# Mutating a minibinder against CheW

The target was the chemotaxis protein CheW from Gammaproteobacteria.

Target sequence: MRTNGIVYRINNTLCATVTSEVSEVIQNAKAQSVPLTRPWLSGVIHVRGSIIPVTDFEAFINEQKGSAPEQVAPVPNDRSSNAIIIFNQDNWAYGIKISHILGLQNFEIDEIPDDVVLPNNLSDLREIVTGTATIYGEKAYLLSLPKLTNIRAFMQPHHF

Starting binder sequence: MSEETKKAPKLADRIVIKYFNGEDVHDDVTDDEIEELREYFVKNAHKAPNSYIYAQLLELILNN

This is the structural model for those sequences.
Amino acid sequence: MRTNGIVYRINNTLCATVTSEVSEVIQNAKAQSVPLTRPWLSGVIHVRGSIIPVTDFEAFINEQKGSAPEQVAPVPNDRSSNAIIIFNQDNWAYGIKISHILGLQNFEIDEIPDDVVLPNNLSDLREIVTGTATIYGEKAYLLSLPKLTNIRAFMQPHHF
Amino acid sequence: MSEETKKAPKLADRIVIKYFNGEDVHDDVTDDEIEELREYFVKNAHKAPNSYIYAQLLELILNN
């Protein structure tokens, strides 16, 4: 089955999300920080009258692996060219900050075997992996971002 | 979803957006009304992560 998706990297793993699951992609948005939230919650952005929470996806994944980023207090410039992918689930909108967007591609979806060994970056995200594809001559993993709302850690941005 | 659940996020969005734009949030609402809204989201923080986020932002606004 061929489809269109947004292609991006999570650390060194090639991923894609089908466009039918994406509400929009926003570039150059600066998130406003929220007190007492997990470090992977970049904050909130304003989109057409709504406040949308933004998750730094690599930071979220690294925290799940116990690979906490060094806490050298840089002043990150969130005005960077990073992109935020917006999706909707259960009447809420969510933003996923991706530092390495490659663009839109058309690709064929391969079914994922039940016994597939996922890259380490995705081992805690098996529930959201829906397939694979060959993109740019490289194996890519299809991620259903709305399924993140089934992961308790993603739904708990609390600092504690 | 109840209608109250849908209305509270819209009000919070308006207040937060005014605040981040440097506008006077008190043109349309009082501190007492903002506090009532914050308490609503605190009570509902266990039901949705977005409620926790709204509660923290309204607290920030009340303290500034």
């Amino acid at each position: 089955m061929r489809t269109n998706g947004i292609v991006y990297r999570i650390n060194n793993t090639l991923c894609a999300t089908v466009t039918s699951e994406v509400s929009e992609v926003i570039q150059n948005a600066k998130a406003q920080s929220v007190p007492l939230t997990r470090p992977w919650l970049s904050g909130v952005i304003h989109v057409r009258g709504s406040i949308i929470p933004v998750t730094d996806f690599e930071a979220f994944i690294n925290e799940q692996k116990g690979s906490a980023p060094e806490q050298v207090a840089p002043v990150p410039n969130d005005r960077s060219s990073n992109a935020i992918i917006i999706f909707n689930q259960d009447n809420w909108a969510y933003g996923i900050k991706i530092s390495h967007i490659l663009g839109l591609q058309n690709f064929e979806i391969d079914e994922i075997p039940d016994d597939v060994v996922l890259p380490n970056n995705l081992s805690d995200l098996r529930e959201i992996v829906t397939g694979t594809a060959t993109i740019y001559g490289e194996k890519a993993y299809l991620l259903s971002l709305p399924k993140l709302t089934n992961i308790r850690a993603f739904m708990q941005p609390h600092h504690f | 979803m109840s209608e109250e659940t849908k209305k509270a996020p819209k009000l919070a969005d308006r207040i937060v957006i005014k605040y981040f734009n440097g506008e006077d949030v008190h043109d349309d609402v009082t501190d007492d009304e903002i506090e009532e809204l914050r308490e609503y989201f605190v009570k509902n923080a266990h039901k949705a992560p977005n409620s926790y986020i709204y509660a923290q932002l309204l607290e920030l606004i009340l303290n500034n």

All structures here were computed, and each effect on binding was judged from a prediction of the interface, with nothing measured in the laboratory.

## 1. Q56H

The Q56H variant was a far poorer predicted binder than the starting design, which remained the incumbent, or best design so far. Gln56, in binder helix 3, had rested against the target's Leu36. With histidine there, the binder could not be placed confidently, so contacts could not explain the drop. A rigid ring may have fitted less easily than a flexible amide side chain.

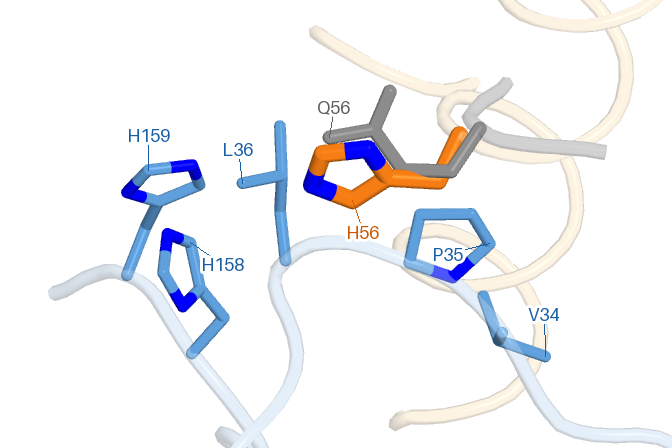
Q56H is shown with the old side chain in gray, the new one in orange, and target residues including Pro35, Leu36 and His158 in blue. Only one of the repeated predictions is pictured each time, with dashes for its possible hydrogen bonds; the discussion ignores those that don't recur across predictions.

## 2. N50D

N50D, also in helix 3, ranked far lower than the incumbent. Asn50 lay against the target's Trp92 and Asp50 did too, so no lost contact accounted for the result. The two side chains are nearly alike in shape, which suggested that a negative charge was costly beside this aromatic surface.

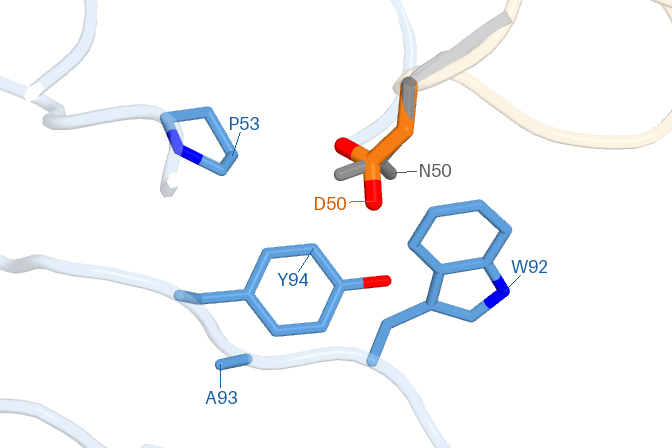
N50D is shown with target residues Pro53, Trp92, Ala93 and Tyr94.

## 3. I17N

In helix 1, I17N was predicted to weaken binding greatly. Ile17 had nestled against the target's His46, Gly49 and Ile51. Asn17 formed hydrogen bonds to His46 and the Gly49 backbone but left Ile51, which the binder's Tyr54 now touched. The new bonds apparently did not repay the lost nonpolar packing, perhaps because an amide must give up bonds to water to make them.

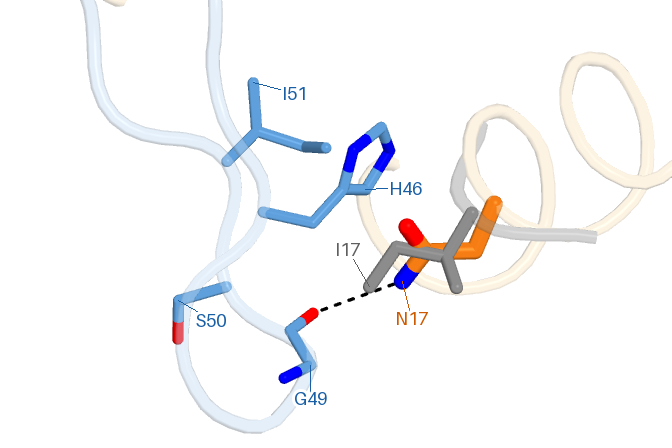
I17N appears beside the target's His46, Gly49, Ser50 and Ile51.

## 4. I17Y

I17Y gave a poorer predicted binder. Tyr17 kept isoleucine's contact with the target's His46 but lost Gly49 and Ile51, while the binder's Tyr54 again picked up Ile51. A large, flat ring probably could not settle into the space that suited a compact, branched side chain.

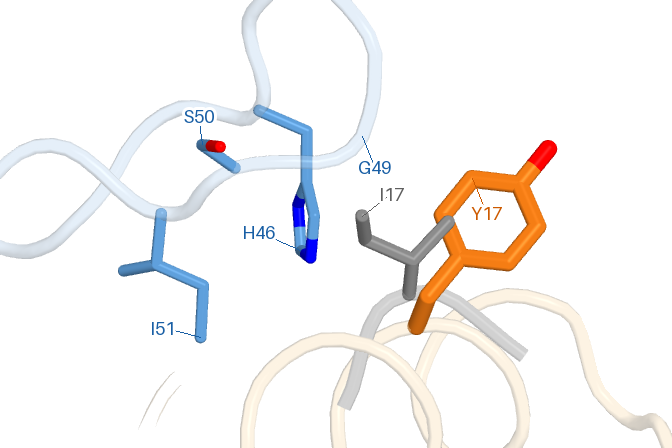
I17Y is drawn with target residues His46, Gly49, Ser50 and Ile51.

## 5. D13E

The helix 1 mutation D13E was predicted to be very harmful. Asp13 had sat against the target's Ser50 and Ile51 and formed a hydrogen bond to the Ile51 backbone. The glutamate variant yielded no reliable arrangement of the complex. Since glutamate keeps the charge and adds only a methylene group, the site seemed to depend on aspartate's exact reach.

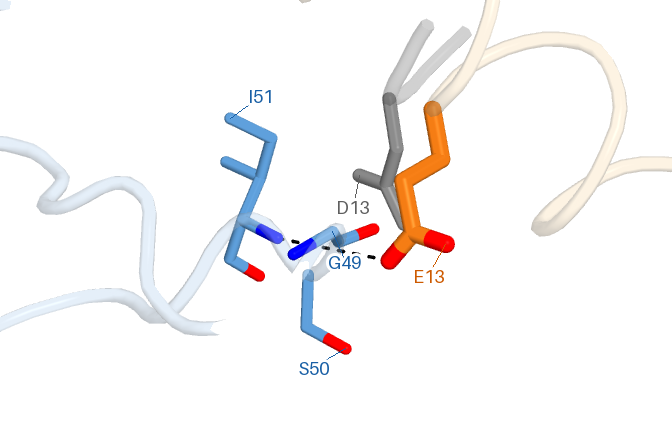
D13E is shown next to the target's Gly49, Ser50 and Ile51.

## 6. Y52W

Y52W, in helix 3, ranked lower than the incumbent. Tyr52 had contacted the target's Leu36, Thr37 and His158, with a hydrogen bond to the Leu36 backbone. Trp52 kept His158 and reached the target's Phe160, but gave up Leu36, Thr37 and the hydrogen bond. The extra aromatic surface appeared to be worth less than tyrosine's hold on that loop.

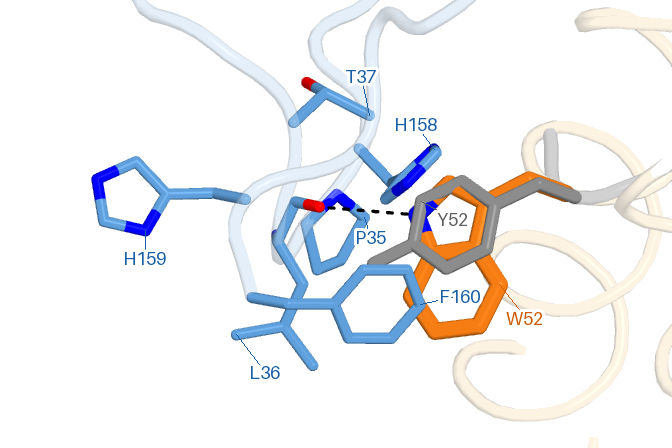
Y52W appears among target residues including Leu36, Thr37, His158 and Phe160.

## 7. I17T

I17T was predicted to weaken binding. Thr17 touched the target's His46 and formed a hydrogen bond with it, but lost isoleucine's contacts with Gly49 and Ile51. Elsewhere, the binder's Phe20 met His46 and its Tyr54 met Ile51. Threonine is branched like isoleucine, though smaller and polar. Like asparagine and tyrosine, it failed to reach the target's Ile51, which pointed to that contact as a likely part of isoleucine's advantage.

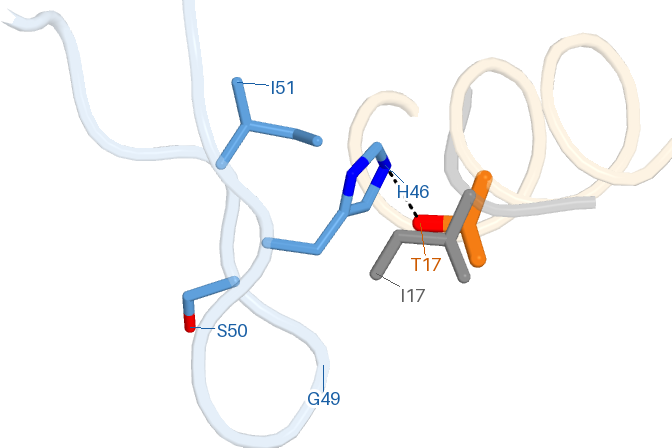
I17T is shown with the target's His46, Gly49, Ser50 and Ile51.

## 8. F20M

F20M, in helix 1, produced a better predicted binder, which became the incumbent. Phe20 had leaned on the target's Gln32. Met20 preserved that contact and also reached Ile45, in a target strand. Methionine is nonpolar, unbranched and flexible, so it could plausibly bend toward a hydrophobic surface that the stiff phenyl ring had missed.

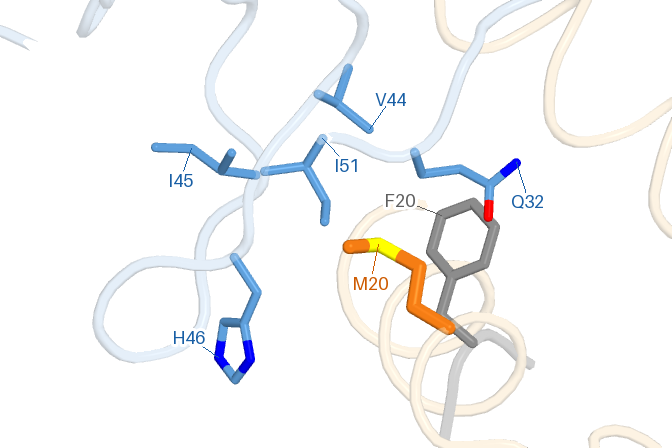
F20M is drawn with target residues including Gln32, Ile45 and His46.

## 9. D13S

D13S ranked far below the new incumbent. In place of aspartate's close fit against the target's Ser50 and Ile51, Ser13 only grazed Gly49 and Ile51, and the backbone hydrogen bond was gone. The binder's Tyr54 gained a contact with Ile51 without rescuing the variant. Serine can form hydrogen bonds, but it was probably too short to make this one.

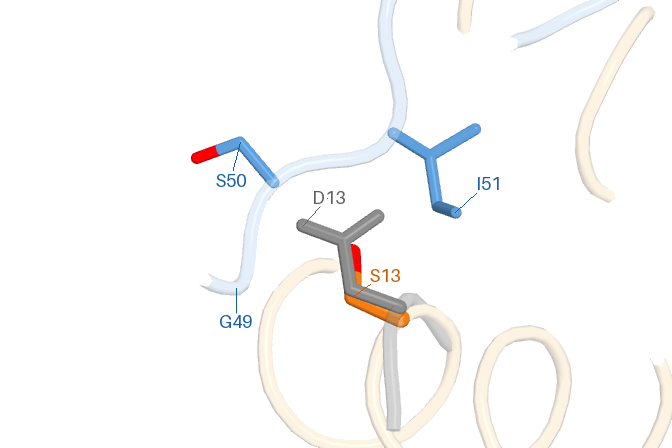
D13S appears beside target residues Gly49, Ser50 and Ile51.

## 10. M20L

M20L was predicted to weaken binding sharply, so Met20 stayed. Leu20 still met the target's Gln32 but no longer reached Ile45. The binder's Leu60 also lost its contact with target Pro35, while binder residues Ala48 and Ile53 gained target Trp92 and Pro53, respectively. Leucine and methionine are both hydrophobic and similar in size, so shape and reach were the likely difference, although the shifts elsewhere made the cause hard to isolate.

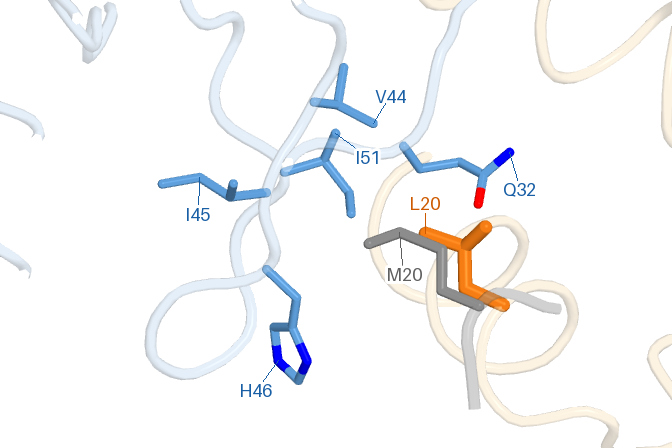
M20L is shown near the target's Gln32, Val44, Ile45, His46 and Ile51.

## 11. D13Y

D13Y made a much poorer predicted binder. No trustworthy placement on the target emerged, leaving no new contacts to compare with those of Asp13. A bulky ring would be unlikely to reproduce aspartate's hydrogen bond to the backbone of target Ile51. Longer, shorter and aromatic replacements had now all fared badly, suggesting a strict geometric requirement.

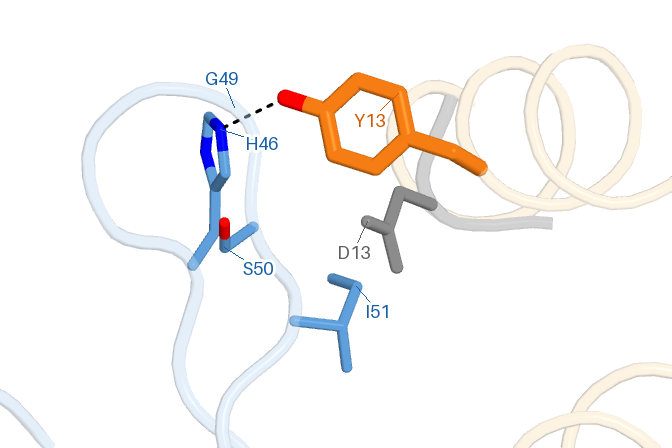
D13Y is drawn with the target's His46, Gly49, Ser50 and Ile51.

## 12. N50Q

N50Q was predicted to strengthen binding and was carried forward with F20M. In the previous incumbent, Asn50 had touched the target's Pro53 and Trp92. Gln50 kept both, extended to Tyr94 and formed a hydrogen bond to the backbone of target Ala93. The binder's Ala48 also gained target Trp92, and its Ile53 gained target Pro53. An extra methylene group seemingly brought the neutral amide within reach of the target strand. The same lengthening had been predicted to be very harmful in D13E, so the value of a conservative mutation depended on its site.

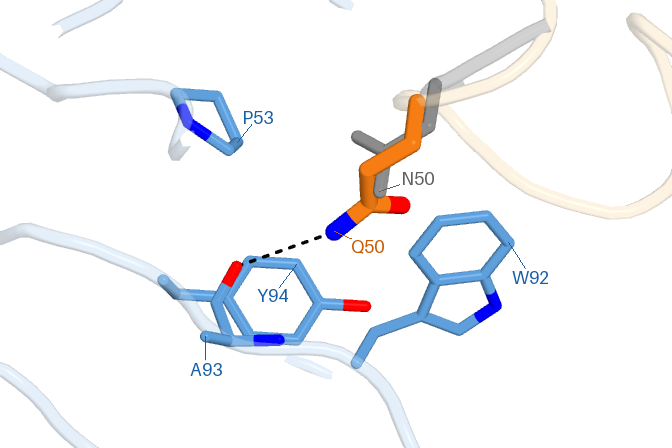
N50Q appears with target residues Pro53, Trp92, Ala93 and Tyr94.

## 13. P9V

The P9V variant ranked higher and took over as the incumbent. Val9, in helix 1, lay against the target's Trp92 just as Pro9 had. The contacts changed elsewhere: the binder's Met1 reached target Asn91 and Trp92, and its Thr5 reached Trp92, while its Tyr54 left that ring. Proline lacks the backbone NH used in helical hydrogen bonds, so replacing it may have let the binder's N-terminal end settle closer to the target.

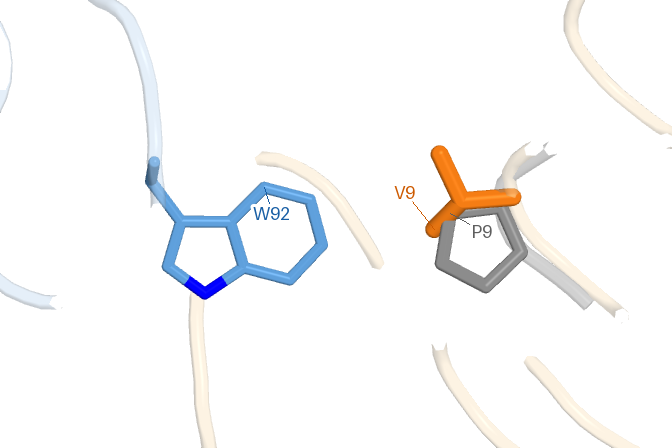
P9V is shown beside the target's Trp92.

## 14. Y52T

Y52T was predicted to be harmful and was not kept. Thr52 retained the target's His158 but lost tyrosine's contacts with Leu36 and Thr37, including the backbone hydrogen bond. Tryptophan had lost the same interactions, which suggested that this position needed tyrosine's particular combination of a long ring and a terminal hydroxyl.

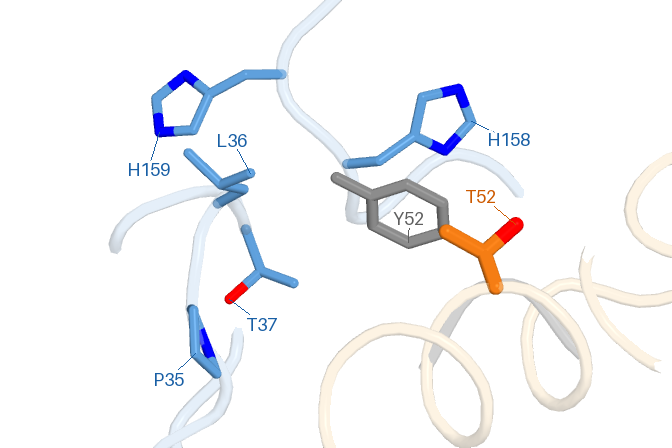
Y52T is drawn among target residues including Leu36, Thr37 and His158.

## 15. Q50H

Q50H ranked about level with the incumbent, which kept Gln50. Like glutamine, His50 contacted the target's Pro53, Trp92 and Tyr94 and formed a hydrogen bond to the Ala93 backbone. The binder's Lys47 gained a hydrogen bond to the backbone of target Thr149 and a contact with target Met155. Its Pro49 also met Tyr94, while its Thr5 lost Trp92. Histidine appeared to substitute through similar reach and hydrogen bonding, and the added contacts brought no clear net gain.

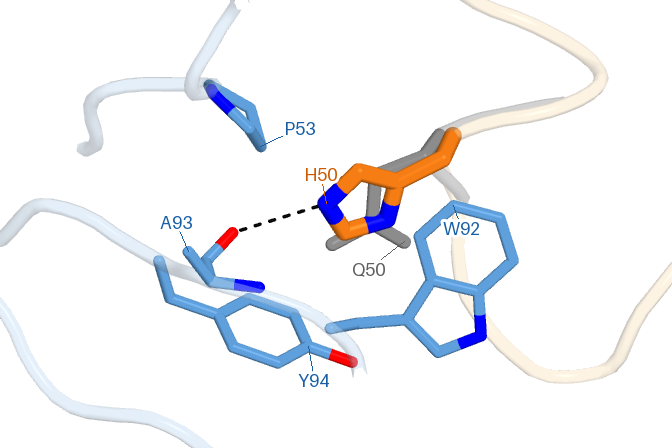
Q50H appears next to the target's Pro53, Trp92, Ala93 and Tyr94.

## 16. L60E

L60E, in helix 3, was predicted to be harmless but no improvement, so Leu60 stayed. Both leucine and glutamate rested against the target's Pro35, and in the variant the binder's Gln56 touched it as well. The position may have been exposed enough for glutamate's methylene groups to meet the proline while its charge remained in water.

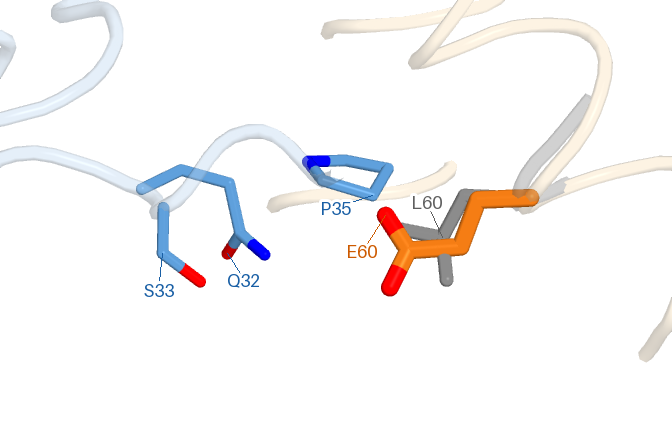
L60E is shown with target residues Gln32, Ser33 and Pro35.

## The final design and what CheW wants

The best design overall was variant 13, carrying P9V, F20M and N50Q. It was a far better predicted binder than the starting design, and its interface was modelled with confidence.

Final binder sequence: MSEETKKAVKLADRIVIKYMNGEDVHDDVTDDEIEELREYFVKNAHKAPQSYIYAQLLELILNN

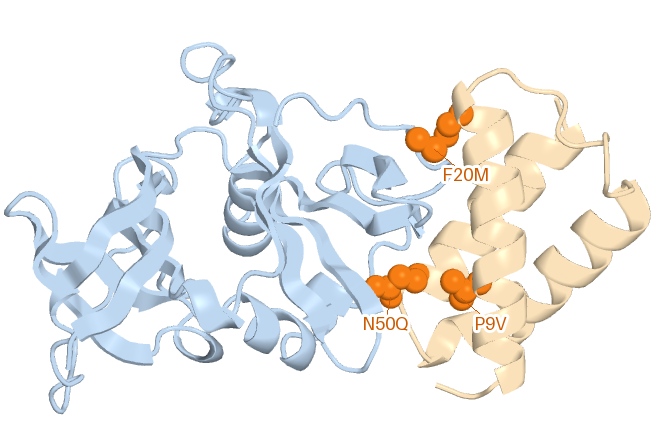
The whole final complex is shown with the target in pale blue, the binder in pale orange, and the side chains changed by P9V, F20M and N50Q as orange spheres.

The predictions favored a binder that engaged CheW through helices 1 and 3, combining fitted nonpolar contacts with hydrogen bonds to the target's backbone. On helix 1, they favored the short carboxylate of Asp13 for the backbone of target Ile51, the branched hydrophobe Ile17 against target His46, Gly49 and Ile51, and the flexible Met20 reaching target Ile45. Valine was preferred to proline at binder position 9, beside target Trp92.

On helix 3, they favored glutamine or histidine at position 50, long enough to bond to the backbone of target Ala93, and Tyr52 for the backbone of target Leu36. Glutamine was strongly preferred to histidine at position 56, whereas position 60 accepted leucine or glutamate. The binder's Ile53 and Leu57 covered a hydrophobic patch around target Val34, but were never varied.

The predictions argued against replacing the binder's Asp13 or Tyr52, putting polar or bulky aromatic residues at position 17, using leucine at position 20, or placing aspartate at position 50.